Interviewer: A lone histidine sits among charged and nonpolar side chains at this site on the large ribosomal subunit protein uL24 from Pseudomonadota.

The target sequence is: MKRIKSGDEVIVIAGKSKGHIGKVLRVIDDAVVVEGGNLIKKHIKPNPQKPENKGGIIAREAPLHVSNVAHYNPVTKKADKVGFKYLESNGVSKKVRYYKSNNEIIDRI

The starting minibinder, 90 residues long, is: GEEDEGDSPEVKKFKKELKKILKKYEKKVDKLKKEGFSEKKVENLKKEIRKLYREKKKEIKKEENPRDMMDVRLMARFEIVELIEEFEAQ

Predicted complex (target, then binder):
Amino acid sequence: MKRIKSGDEVIVIAGKSKGHIGKVLRVIDDAVVVEGGNLIKKHIKPNPQKPENKGGIIAREAPLHVSNVAHYNPVTKKADKVGFKYLESNGVSKKVRYYKSNNEIIDRI
Amino acid sequence: GEEDEGDSPEVKKFKKELKKILKKYEKKVDKLKKEGFSEKKVENLKKEIRKLYREKKKEIKKEENPRDMMDVRLMARFEIVELIEEFEAQ
Repeated sequence: MKRIKSGDEVIVIAGKSKGHIGKVLRVIDDAVVVEGGNLIKKHIKPNPQKPENKGGIIAREAPLHVSNVAHYNPVTKKADKVGFKYLESNGVSKKVRYYKSNNEIIDRI
Repeated sequence: GEEDEGDSPEVKKFKKELKKILKKYEKKVDKLKKEGFSEKKVENLKKEIRKLYREKKKEIKKEENPRDMMDVRLMARFEIVELIEEFEAQ
């Protein structure tokens, strides 16, 4: 089970965007893209083989290394660690993530 | 050949990681031929990805800190995925 998933609320704990809180838009291996975080400008050159790509400057979220983000606990308003445990309901055991600071379950159902 | 004389161990490590990323996504792009995409267009996409790889390799060599080298690697992966997604959306 992955520690960080798309849709998670995270806080950036290192780098230029330290302190930014936002939703994970996507995870690509060890790269995490956080909404509104680590914004950069990219120069896109025109490609003669792709005339529809006229180039220019765009702004977008740059990826962050997964070690530079932590779960953001909305109750404690701090970065938090995640634990894993099993919840049993109706004889079915399901592995869920929880905030270690206050034992609140992150995963629903 | 691929390794420049005087590269630090960190530069060598991240250049090797970039090469693994290139190899992974070239394989993924080749599979697009089986999905009905034009072979000529797929080859052009591969050329764009190889160009991006070469640019990122130069950026890694300019960096002094492993953290900045890691940022270049993360950007390379992200930009390659973006190129492929743009190609698939045509």

How do they meet?

Designer: Mainly through the binder's third helix, which lies against the target's strands and loops. All structures and effects here come from computation, not experiment.

Interviewer: The first round puts arginine in place of Glu48, in helix 2, and valine in place of Met75, in helix 3. What happens?

Designer: Glu48 has no lasting target contact, while Met75 rests on target Ile40, Ala62 and Pro63. The pair is computed to be favorable and becomes the running best. Arg48 finds no steady partner, Val75 keeps only Pro63, and binder Leu74 and Val81 lose some packing. The contacts don't explain the gain, and neither mutation can be credited alone.

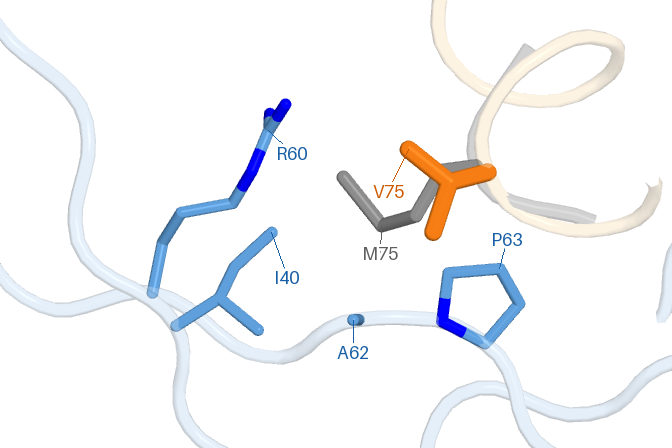
Valine in place of Met75 near target Ile40, Ala62 and Pro63, with the old side chain gray, the new one orange and target residues blue. The close-ups each come from a single predicted structure, whose polar contacts are dashed; the text follows the consensus of the predictions, so the two can differ.

Interviewer: What about aspartate in place of Glu85, which pairs helix 3 with target Arg26?

Designer: Computed binding goes down, so glutamate stays. Aspartate still forms the salt bridge, but perhaps with poorer geometry, being shorter.

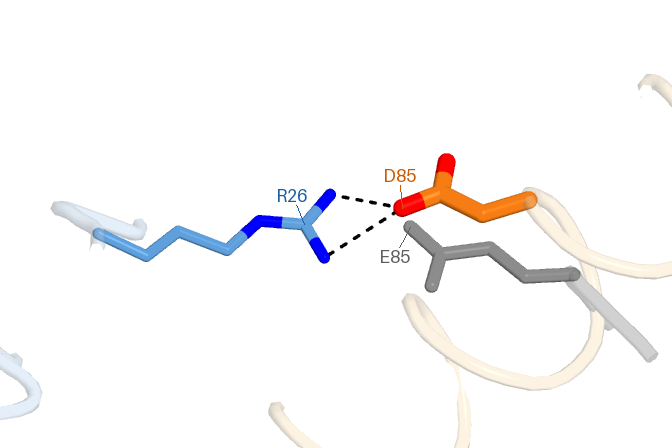
Aspartate in place of Glu85, with target Arg26.

Interviewer: And phenylalanine in place of Tyr25, a helix 1 residue that just grazes target Asp29?

Designer: Predicted affinity is far lower, and tyrosine stays. The variant has no reliable placement on the target. Only a hydroxyl is removed, so that group may matter more than the faint contact suggests.

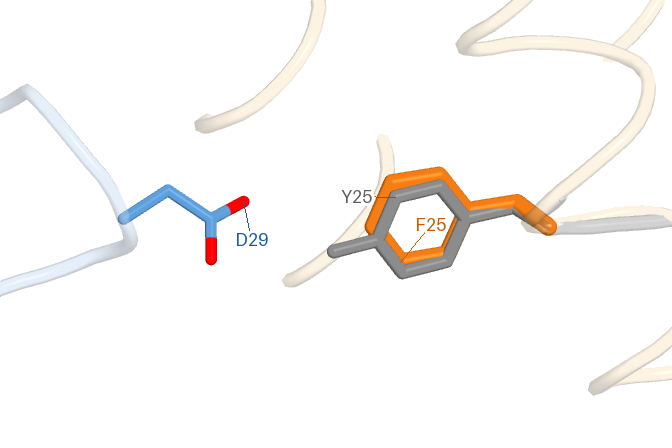
Phenylalanine in place of Tyr25, laid onto the earlier design's pose, with target Asp29.

Interviewer: In helix 3, Arg77 lies against target Asp29 and forms salt bridges with it and Asp30. How does tyrosine in place of Arg77 fare?

Designer: It is expected to hurt badly and is dropped. The binding arrangement becomes uncertain. Possibly a broad, rigid ring fits poorly against this loop.

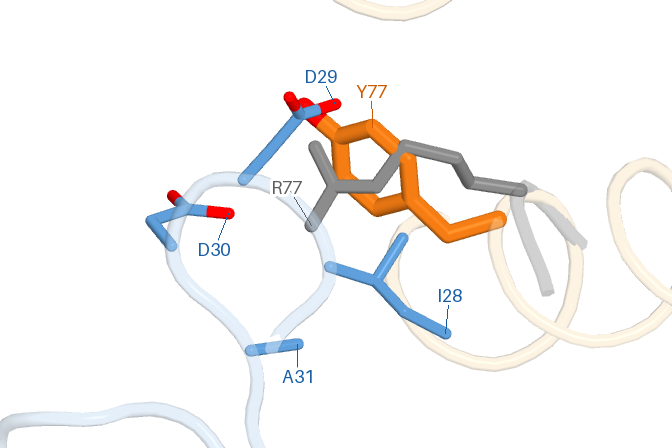
Tyrosine in place of Arg77, beside target Ile28, Asp29 and Asp30.

Interviewer: One turn away, Arg73 also pairs with target Asp30. What does asparagine in place of Arg73 do?

Designer: The modelled interaction gets much weaker, so arginine remains. No dependable complex emerges. Short, neutral asparagine presumably cannot replace arginine's reach and charge.

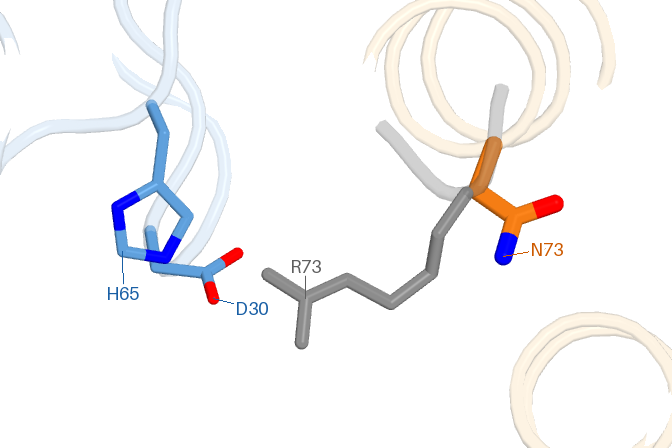
Asparagine in place of Arg73, near target Asp30 and His65.

Interviewer: Suppose helix 3 takes leucine in place of Met70 together with methionine in place of Leu74?

Designer: Met70 touches target His65, and Leu74 covers target Pro63, Leu64 and His65. The swap is computed to be highly unfavorable and is discarded. The binder's position is unresolved. Both residues remain nonpolar, so shape probably matters, though either mutation could be responsible.

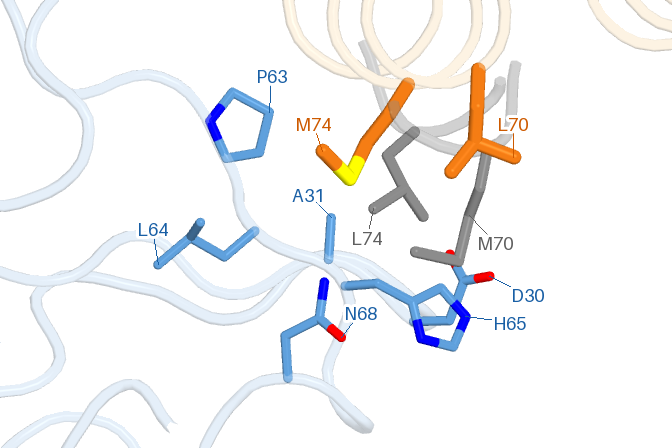
Leucine in place of Met70 and methionine in place of Leu74, with target Pro63, Leu64 and His65.

Interviewer: How about proline in place of Asp68, which links helix 3 to target Lys16 through a salt bridge?

Designer: Computed binding goes down sharply, and aspartate is retained. There is no trustworthy pose to inspect. Proline removes both the charge and a backbone hydrogen bond donor, so it may disturb the pairing, the helix or both.

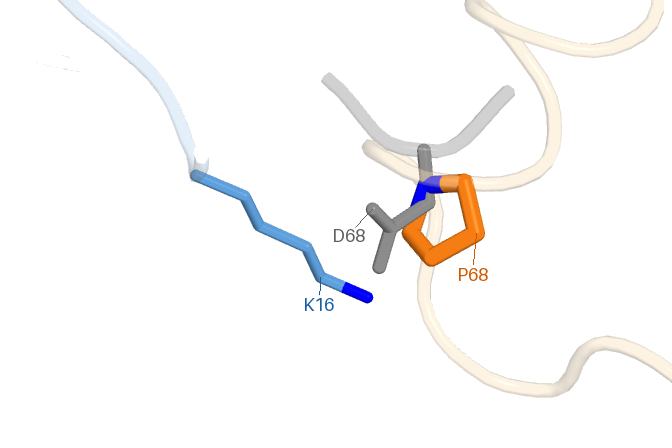
Proline in place of Asp68, with target Lys16.

Interviewer: What of alanine in place of Arg77, the partner of target Asp29 and Asp30?

Designer: Predicted affinity is about the same, and the running best keeps arginine. Alanine only brushes target Ile28 and Asp29, while binder Leu74 gains target Ala31 and binder Val81 gains Ile28. The salt bridges seem dispensable, or offset by that packing, so lost charge alone is unlikely to explain the tyrosine result.

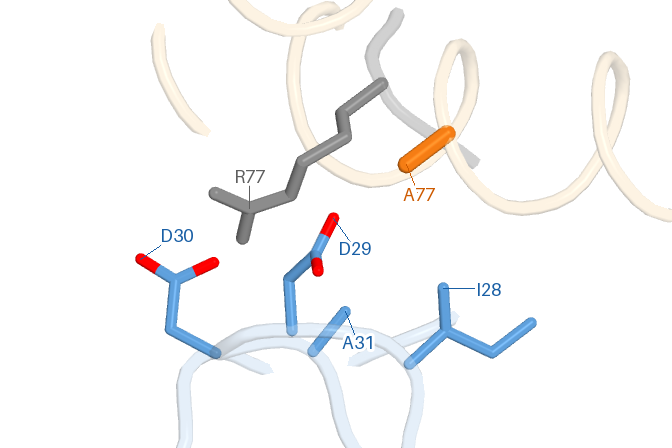
Alanine in place of Arg77, near target Ile28, Asp29, Asp30 and Ala31.

Interviewer: This round has tyrosine in place of Arg67 and lysine in place of Glu79, both in helix 3. The result?

Designer: Arg67 sits against target Gly15, and Glu79 has no consistent target partner. Together the mutations are expected to hurt greatly, and neither is kept. The variant cannot be placed with confidence, leaving the cause unclear.

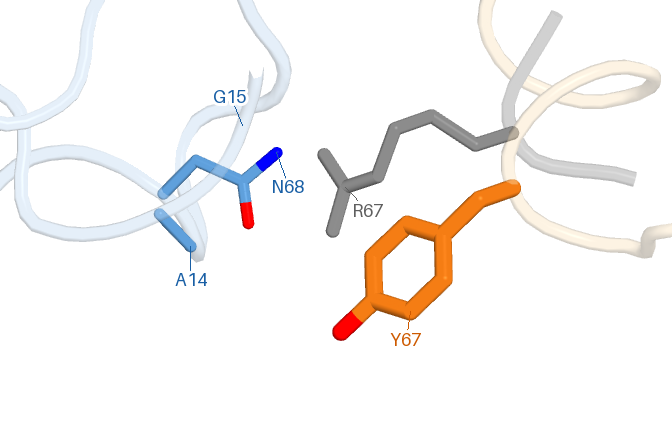
Tyrosine in place of Arg67, near target Ala14, Gly15 and Asn68.

Interviewer: And leucine in place of Lys24, which reaches from helix 1 to form a salt bridge with target Asp29?

Designer: The modelled interaction gets far weaker, so lysine stays. No clear binding mode remains. Leucine cannot pair with a carboxylate, which may cost helix 1 its anchor.

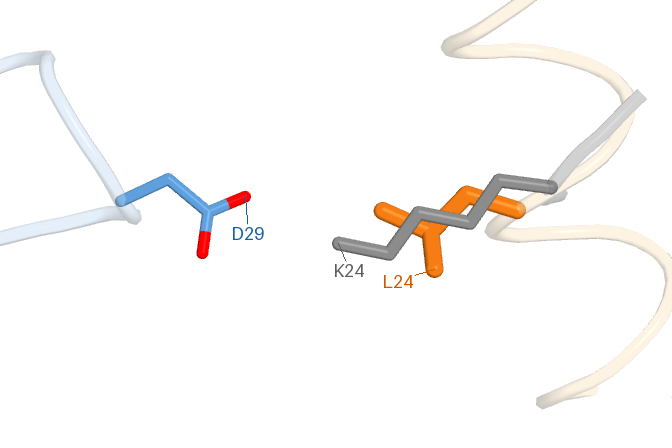
Leucine in place of Lys24, with target Asp29.

Interviewer: What happens with isoleucine in place of Arg77, which still bridges to target Asp29 and Asp30?

Designer: Computed binding goes up, and this becomes the running best. Ile77 nestles against target Ile28 and Asp29. Binder Tyr25 gains a hydrogen bond to Asp29, while binder Leu74 and Phe78 reach target Ala31 and Arg26, respectively. A compact, branched side chain probably fills space that alanine leaves empty, without tyrosine's bulk.

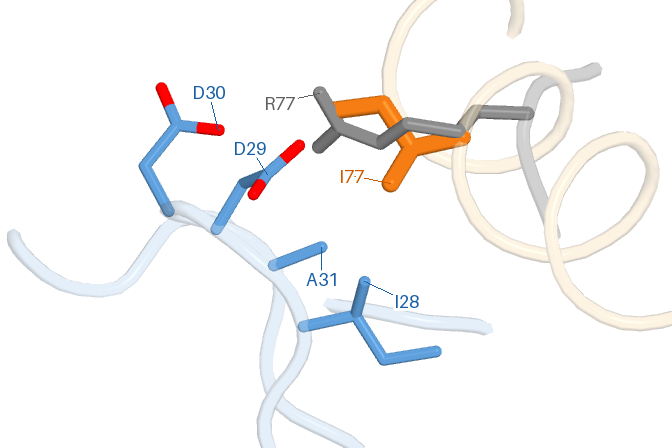
Isoleucine in place of Arg77, beside target Ile28, Asp29 and Asp30.

Interviewer: With that hydrogen bond to target Asp29 present, what does leucine in place of Tyr25 do?

Designer: It is computed to be very unfavorable and is set aside. Leu25 makes no stable target contact, and binder Ile77 loses Asp29. Like phenylalanine, leucine lacks a hydroxyl, again suggesting that this group matters.

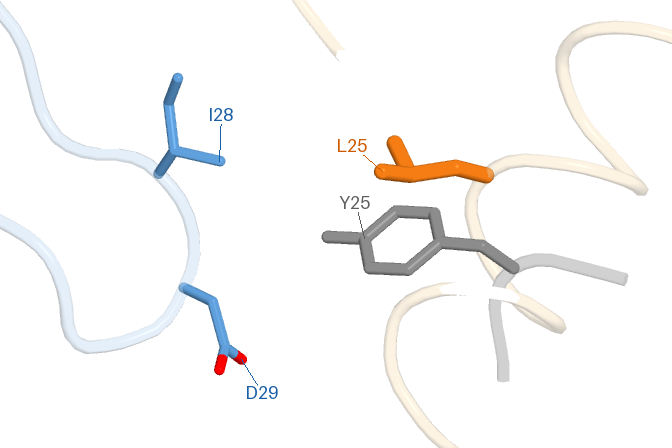
Leucine in place of Tyr25, near target Ile28 and Asp29.

Interviewer: In helix 3, Phe78 spreads across target Arg26, Ile28, Ala31, Val33 and Pro63. How about leucine in place of Phe78?

Designer: Predicted affinity is higher, and leucine joins the running best. It contacts target Val33, Arg60 and Pro63. Binder Leu74 gains target Asp30, and binder Glu82 gains packing and a salt bridge with target Lys42. The smaller side chain may let its neighbors settle more snugly.

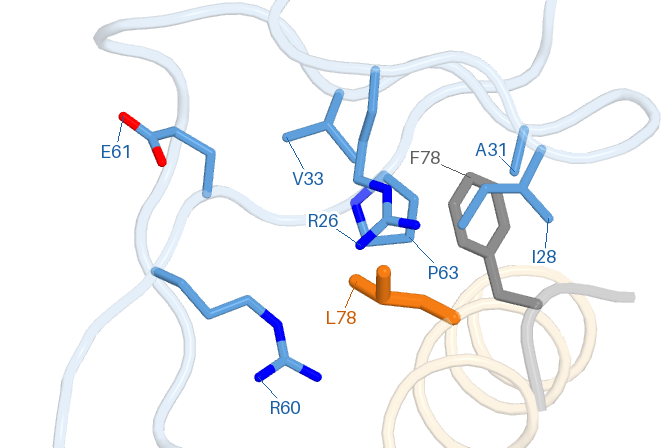
Leucine in place of Phe78, among target Arg26, Ile28, Val33, Arg60 and Pro63.

Interviewer: What about leucine in place of Met70 with tyrosine in place of Val81, further along the same helix?

Designer: Met70 leans on target His65, and Val81 on target Ile28. The modelled interaction gets weaker, so neither mutation carries forward. Both contacts survive and Tyr81 adds target Arg26, but binder Glu82 loses its packing against target Lys42. The ring may shift the helix, though leucine could also be at fault.

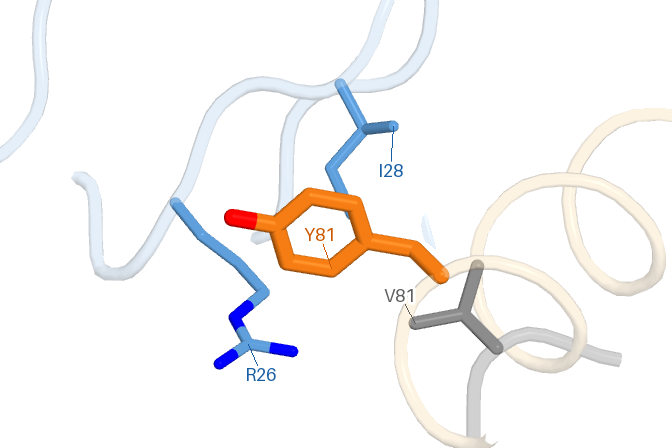
Tyrosine in place of Val81, with target Arg26 and Ile28.

Interviewer: And glutamate in place of Arg73, the salt bridge partner of target Asp30?

Designer: Predicted affinity is much lower, and arginine stays. Glu73 holds no steady target contact, while binder Leu74, Ile77 and Glu82 lose packing, although binder Arg67 picks up target Gly15. The acidic loop probably repels glutamate. Taken with asparagine, this suggests a need for positive charge here.

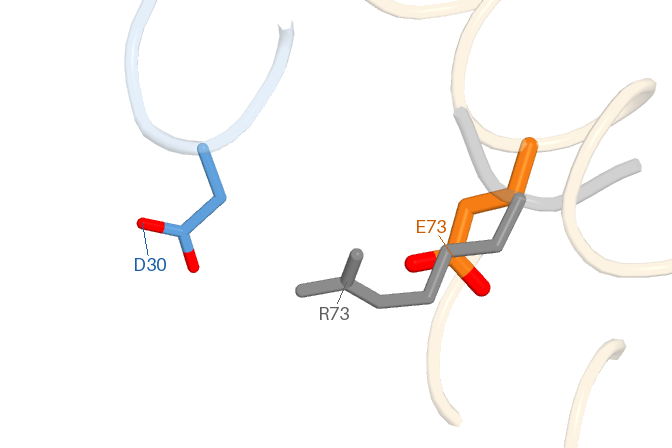
Glutamate in place of Arg73, with target Asp30.

Interviewer: What does lysine in place of Glu82 do, where helix 3 forms salt bridges with target Lys42 and Arg60?

Designer: It is expected to hurt and is not kept. Lys82 has no lasting target partner, and binder Leu78 trades target Arg60 for Ile28. Repulsion between positive charges is the likely reason.

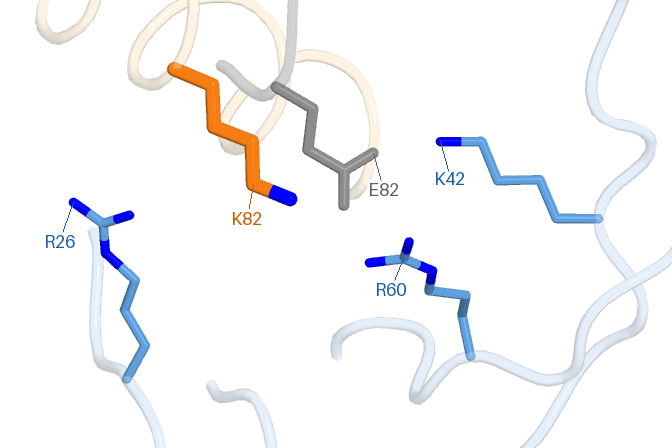
Lysine in place of Glu82, near target Arg26, Lys42 and Arg60.

Interviewer: Which design comes out best overall?

Designer: The one carrying Arg48, Val75, Ile77 and Leu78. Its predicted binding is far better than the starting design's, and its interface is modelled with confidence.

Its sequence is: GEEDEGDSPEVKKFKKELKKILKKYEKKVDKLKKEGFSEKKVENLKKRIRKLYREKKKEIKKEENPRDMMDVRLVAILEIVELIEEFEAQ

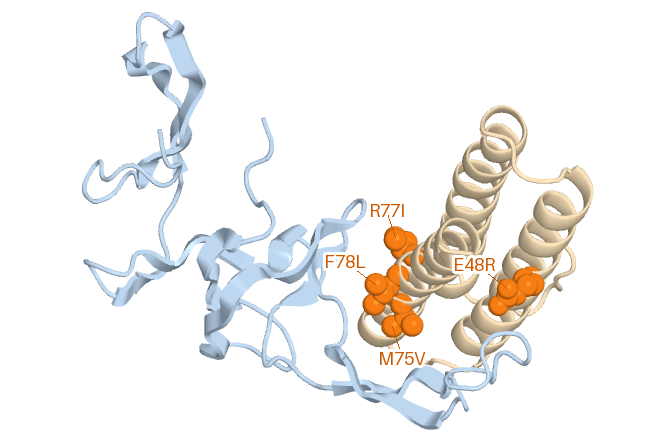
The whole final complex, with the target pale blue, the binder pale orange and side chains that differ from the start as orange spheres.

Interviewer: So what does this target want from a binder?

Designer: The predictions favor a helix face of moderately sized nonpolar side chains. Binder Met70 and Leu74 meet target His65, binder Leu74, Val75 and Leu78 surround target Pro63, and binder Ile77 and Val81 cover target Ile28.

Around that core, they favor matched polar groups. Target Asp29 takes a positive charge from binder Lys24 and a hydrogen bond from binder Tyr25, while target Asp30 takes binder Arg73. On the basic side, binder Glu82 pairs with target Lys42 and Arg60, binder Glu86 with Lys42, and binder Glu85 with target Arg26.

On the binder, the predictions argue against losing the charge at 24 or 73, reversing it at 73 or 82, shortening Glu85, removing Tyr25's hydroxyl, or putting proline at 68. At 77 and 78, they favor branched aliphatic side chains over the aromatic rings tried.